The target is a DUF4145 domain-containing protein from Pseudomonadota.

Target sequence: MNGAYEEGAKCLAIGCYNAAGTMFRLCLDYATKGLIPDGDGGPAAKIKRSLGLRMEWLFDNKLLPAALRELAECVKDDGNDGAHEGILDKAAAEDLEEFTYLFLERLYTEPQRLAEAKARREERRNKEA

Starting binder sequence: SPLLSPEQAEKFRAFVKEARPLFRRAQRRLEEAKRNGEDLEKVAREVVEEFGALLKKYFPGEGLEEFYRAFSQ

All structures and binding effects described here are computed, not measured.

For binding to the target, changing the binder's R to S at position 13 and F to I at position 59 is predicted to be inconsequential. In helix 1, R13 lies against target T109 and hydrogen-bonds to target Q112, whereas serine only grazes T109. At loop position 59, isoleucine keeps the contact with target Y30 but loses C27. The lost contacts appear dispensable, and the starting design remains the running best.

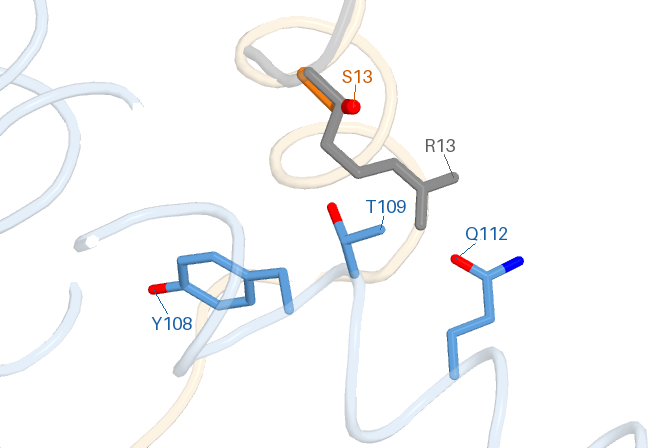
R to S at position 13, with the old side chain in gray, the new one in orange, and target Y108, T109 and Q112 in blue. These views use one predicted model apiece and draw its polar contacts as dashes; the text counts only contacts that most of the models share.

Carrying K to E at position 34 and F to L at position 59, the binder is predicted to bind better than the running best. Position 34 gives up its salt bridge to target E6, while L59 retains target C27 and Y30 and adds L26. Leucine may fit this hydrophobic patch better than a rigid ring, although neither substitution is tested alone. Both are carried forward.

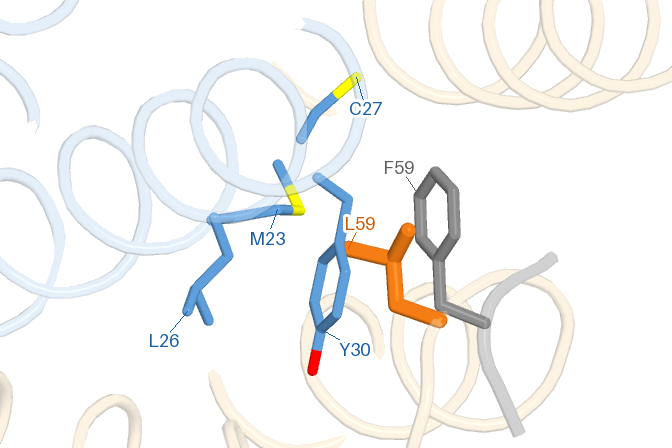
F to L at position 59, with target M23, L26, C27 and Y30.

The computed effect of P to H at position 2, L to A at position 59 and F to L at position 71 is strongly negative. No reliable binding pose emerges, and the variant is dropped. In the running best, P2 has no stable contact, L59 covers target L26, C27 and Y30, and F71 in helix 3 rests on target G15 and C16. Shrinking the latter two side chains plausibly removes needed packing.

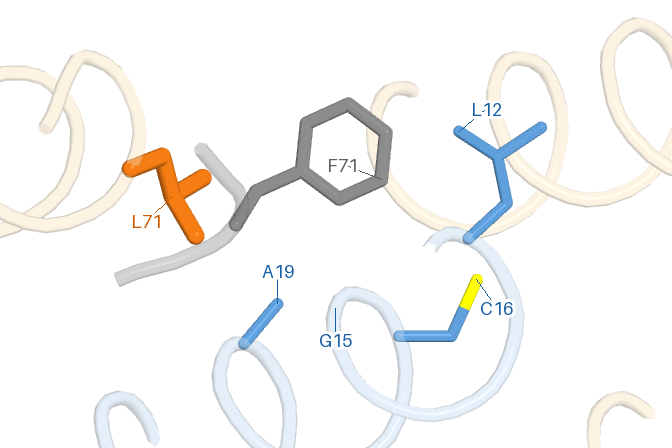
F to L at position 71, with target L12, G15, C16 and A19.

The variant with L to I at position 4, F to Y at position 15 and G to W at position 63 is expected to bind far less strongly. It cannot be placed on the target with confidence and is discarded. Beforehand, L4 touches target A31, F15 meets target M23 and C27, and G63 skims target L26 and Y30. A buried hydroxyl at position 15 or crowding by tryptophan could be responsible.

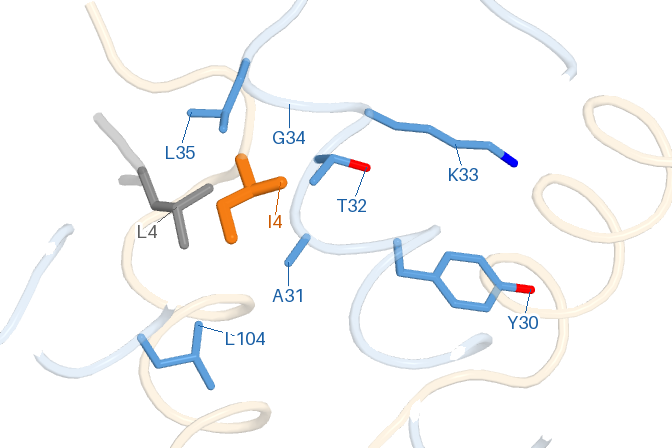
L to I at position 4, overlaid on the earlier design's pose, with target Y30, A31, L35 and L104.

For predicted binding, the combination of V to I at position 16, E to M at position 31 and L to R at position 55 is very harmful. I16 adds target F24 and T100 to the valine's contacts with Y101 and L104, but M31 loses the salt bridge to target K90. In helix 2, R55 keeps target M23 and loses L26. The missing ion pair, or a charge on a nonpolar surface, may outweigh the added packing. None is retained.

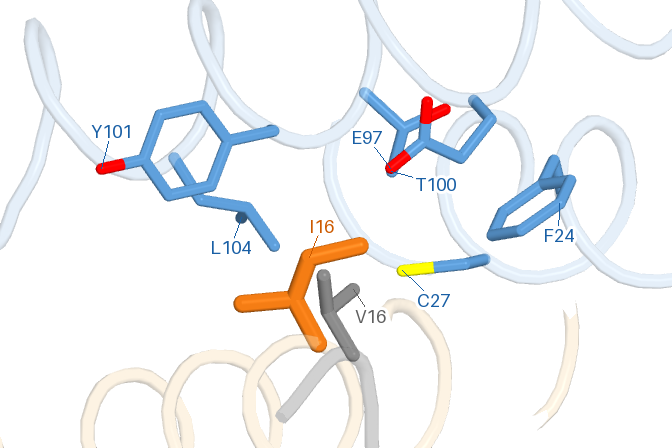
V to I at position 16, with target F24, T100, Y101 and L104.

With A to Y at position 19 and Q to E at position 27, the binder is modelled as binding far worse than the running best. Its pose is uncertain, and the pair is set aside. The binder's small A19 sits against target F24, where tyrosine may not fit. Its Q27 touches target Y17 and hydrogen-bonds to target E94, which would likely repel a glutamate.

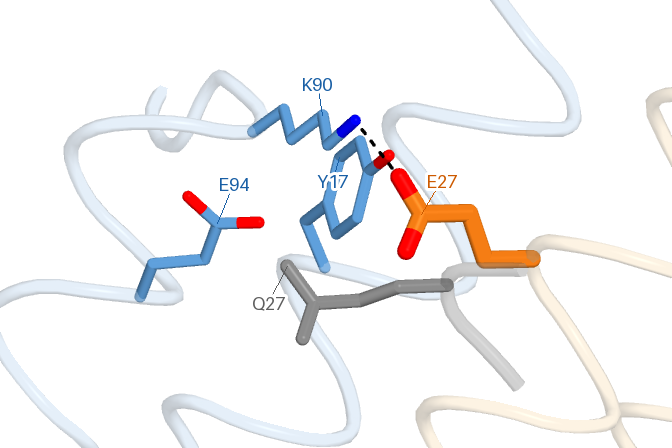
Q to E at position 27, with target Y17, K90 and E94.

The predicted effect of F to I at position 51 and E to M at position 66 is sharply negative. The variant yields no dependable complex and is not kept. In the running best, F51 in helix 2 covers target A20 and M23, and E66 in helix 3 lies against target T22. Isoleucine may fill the ring's space poorly, but the two effects cannot be separated.

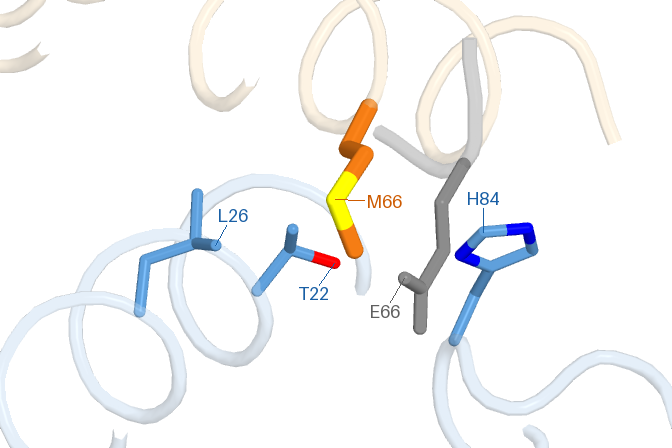
E to M at position 66, with target T22, L26 and H84.

The variant with R to H at position 20 and E to I at position 62 is predicted to bind much less strongly. In helix 1, R20 lies along target E97 and Y101 and forms salt bridges with target E97 and E98. Histidine keeps the packing and hydrogen-bonds to E97, but the salt bridges disappear. I62 settles on target L26 and Y30, where glutamate only brushes Y30. Loss of the positive charge is a likely cause, and the running best is unchanged.

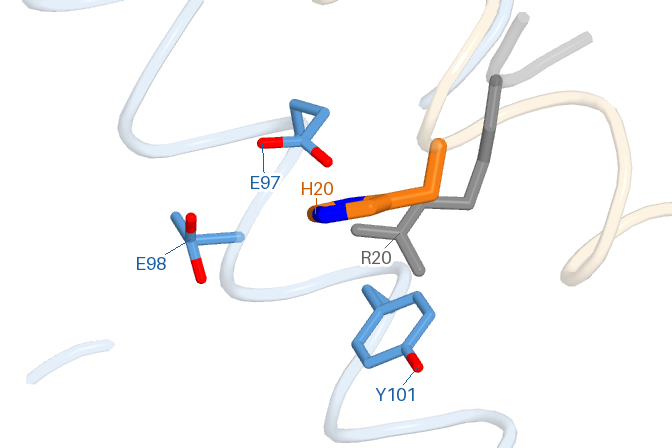
R to H at position 20, with target E97, E98 and Y101.

For binding to the target, F to E at position 51 alone is computed to be very harmful. No trustworthy pose remains, so phenylalanine stays. Its ring lies on target A20 and M23, nonpolar residues that presumably cannot compensate a carboxylate for the water it sheds on burial. Together with the earlier isoleucine variant, this suggests a site suited to a large hydrophobic side chain.

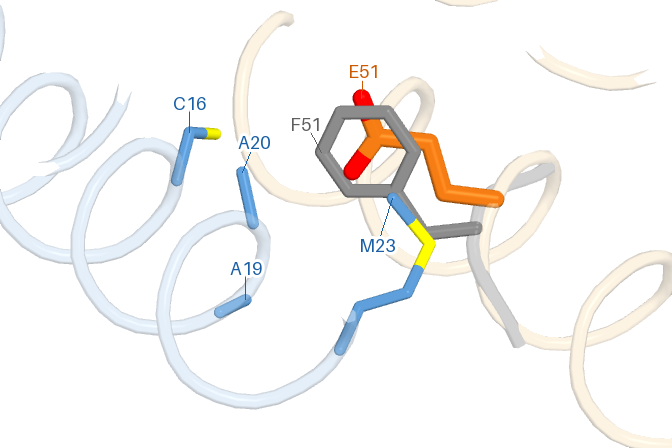
F to E at position 51, overlaid on the earlier design's pose, with target C16, A19, A20 and M23.

Carrying only R to A at position 20, the binder is expected to bind far worse than the running best. Alanine scarcely reaches target E97, losing both the salt bridges to E97 and E98 and the packing on Y101. This isolates the binder's R20 as important, without distinguishing its charge from its bulk, and the arginine is kept.

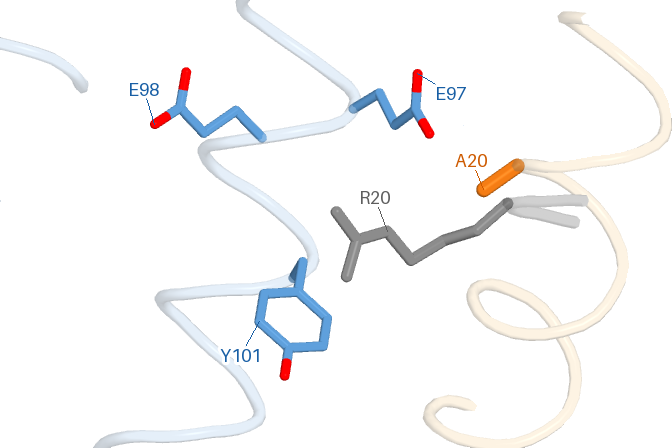
R to A at position 20, with target E97, E98 and Y101.

The modelled effect of R to F at position 20 is strongly negative. Phenylalanine preserves the packing on target E97 and Y101 and also reaches target F24, but forms no salt bridge. Bulk therefore seems insufficient. Histidine, alanine and phenylalanine all lose the pairing with target E97 and E98, which points to a need for a long, positively charged side chain. Arginine again stays.

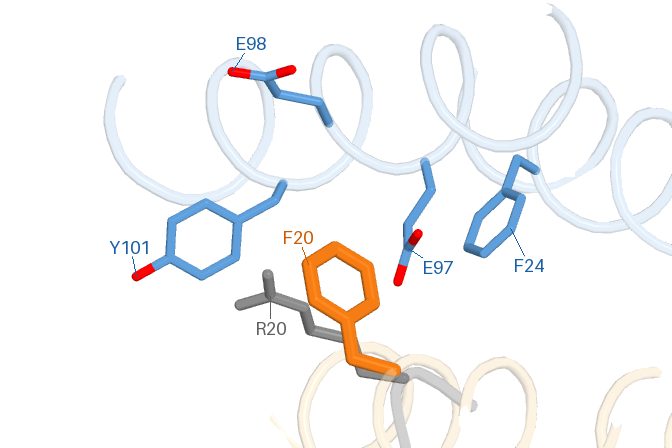
R to F at position 20, with target F24, E97, E98 and Y101.

The variant with F to Y at position 23 and E to H at position 66 is computed to bind far less strongly. It has no well-defined pose and is dropped. The binder's F23 is surrounded by target Y17, A20, F24, A93, E94 and E97, a pocket that may leave no room for a hydroxyl. However, this is the second poorly faring pair to replace binder E66, so its contact with target T22 may also matter.

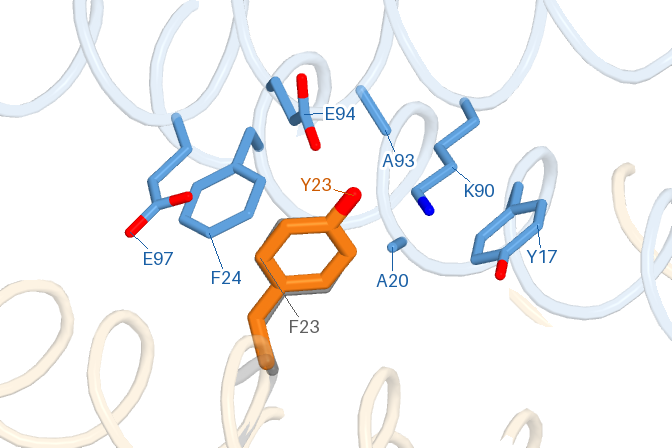
F to Y at position 23, with target Y17, A20, F24, A93, E94 and E97.

For predicted binding, R to A at position 13 is inconsequential. In the running best, this arginine contacts target L104 and Y108 and hydrogen-bonds to target T109, while alanine makes only a glancing contact with T109. As the serine variant also suggests, an arginine can look well engaged yet contribute little, perhaps because this one has no acidic partner. The substitution is not adopted.

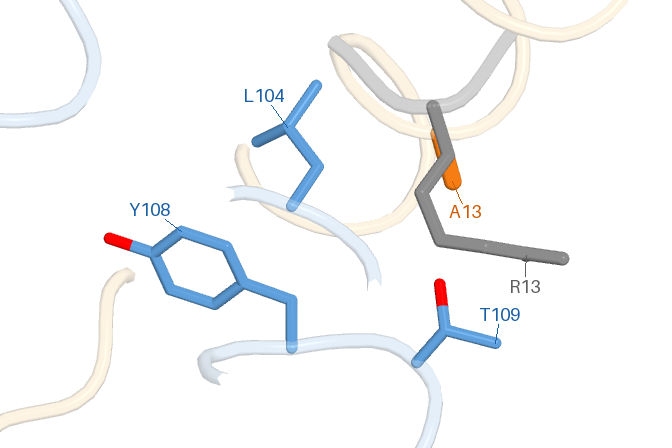
R to A at position 13, with target L104, Y108 and T109.

With P to A at position 6 and E to D at position 41, the binder is predicted to bind far worse than the running best. Position 6 has no lasting contact in either form, and position 41 touches target L12 in both. Elsewhere, binder L4 and A44 lose target A31 and L12, respectively, and binder R13 nears the like-charged target R113. The local contacts do not explain the result, though aspartate's low helix propensity could unsettle helix 2. Neither substitution is kept.

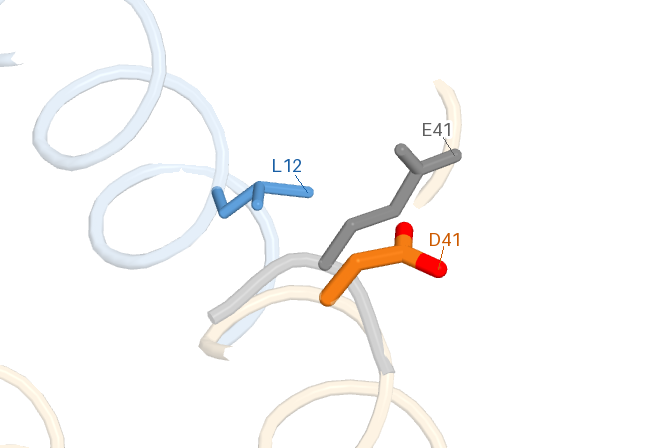
E to D at position 41, with target L12.

The computed effect of L to Y at position 3, F to A at position 12 and R to L at position 13 is positive. Where L3 has only marginal contacts, Y3 lies against target L35, L63, L107 and Y108. The smaller A12 keeps target Y30 and L104 but releases C27 and A31, and L13 retains only target L104. Binder Q8 now reaches target Y30, and binder E62 forms a salt bridge with target K33. The binder's N-terminal region may seat better on this largely hydrophobic surface, but no single substitution can be credited. All three are carried forward.

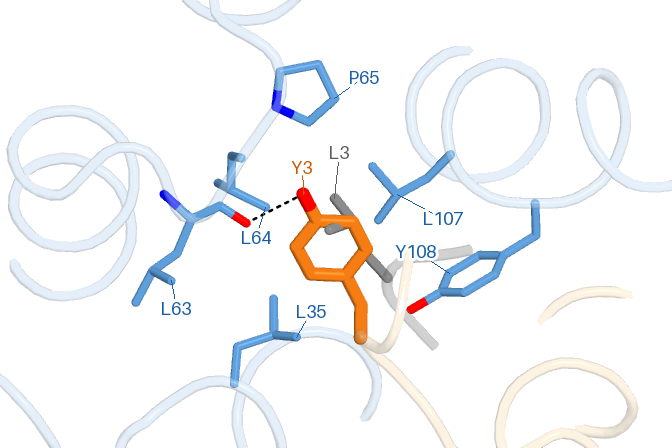
L to Y at position 3, with target L35, L63, L107 and Y108.

The variant with Q to V at position 8 is expected to bind more strongly. Valine keeps the glutamine's contact with target Y30 and adds A31, although binder Y3 loses target L107. A compact nonpolar side chain plausibly suits this patch better than a flexible amide, and it may cover surface vacated by the binder's former F12. This variant becomes the running best.

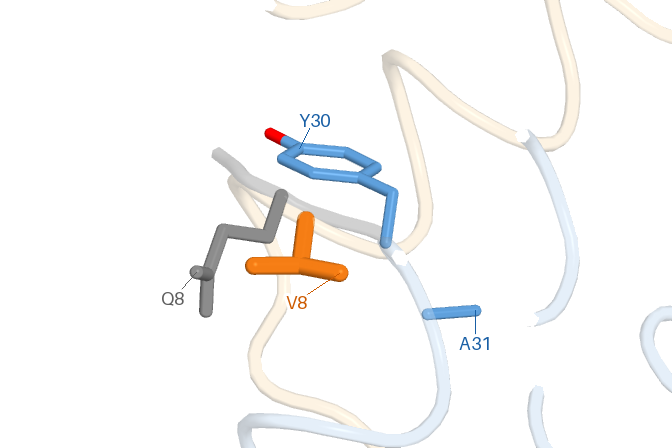
Q to V at position 8, with target Y30 and A31.

For binding to the target, P to K at position 2 is predicted to make little difference. Proline lightly touches target L35 and L63, whereas lysine rests more fully on L63. A contact added in this terminal loop seems to count for little, and the substitution is not retained.

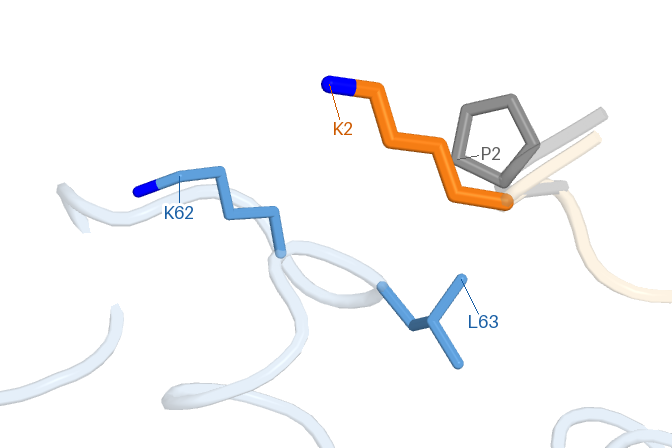
P to K at position 2, with target K62 and L63.

The best design overall is the variant that introduces Q to V at position 8, which also inherits Y3, A12, L13, E34 and L59. Its interface is confidently modelled, and it is predicted to bind far better than the starting design.

Final binder sequence: SPYLSPEVAEKALAFVKEARPLFRRAQRRLEEAERNGEDLEKVAREVVEEFGALLKKYLPGEGLEEFYRAFSQ

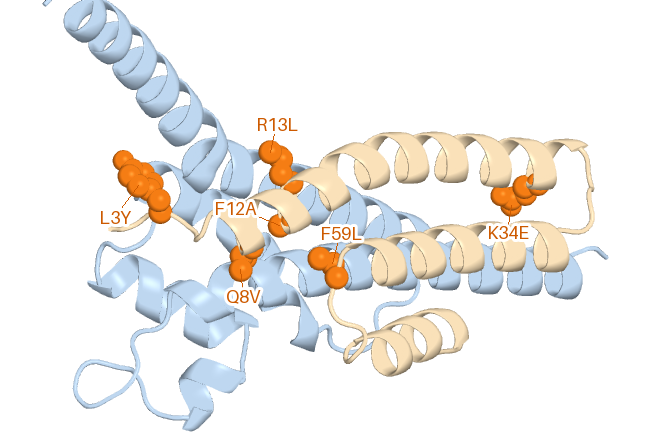
The final complex, with the target in pale blue, the binder in pale orange, and side chains that differ from the start as orange spheres.

Against this target, the predictions favor a broad hydrophobic face bordered by complementary charges. The clearest requirements are binder R20, paired with target E97 and E98, and a large nonpolar residue such as binder F51 over target A20 and M23. A small hydrophobic residue at binder position 8 improves predicted binding near target Y30 and A31. Evidence from combined substitutions is less direct, but supports binder F15 on target M23 and C27, a small residue at position 19, and binder F23 in the pocket by target F24. It likewise supports binder L55 and L59 along target M23 to Y30, binder F71 on target G15 and C16, and binder Q27 and E31 opposite target E94 and K90.

Binder positions 2 and 13 tolerate change, and neither the ring at position 12 nor the salt bridge from position 34 appears essential. The predictions argue most directly against removing the positive charge at position 20 or placing an acid at position 51. More tentatively, they disfavor adding hydroxyls to the binder's interfacial phenylalanines, introducing charge at position 55, enlarging positions 19 or 63, replacing binder E66, and setting an acid opposite target E94.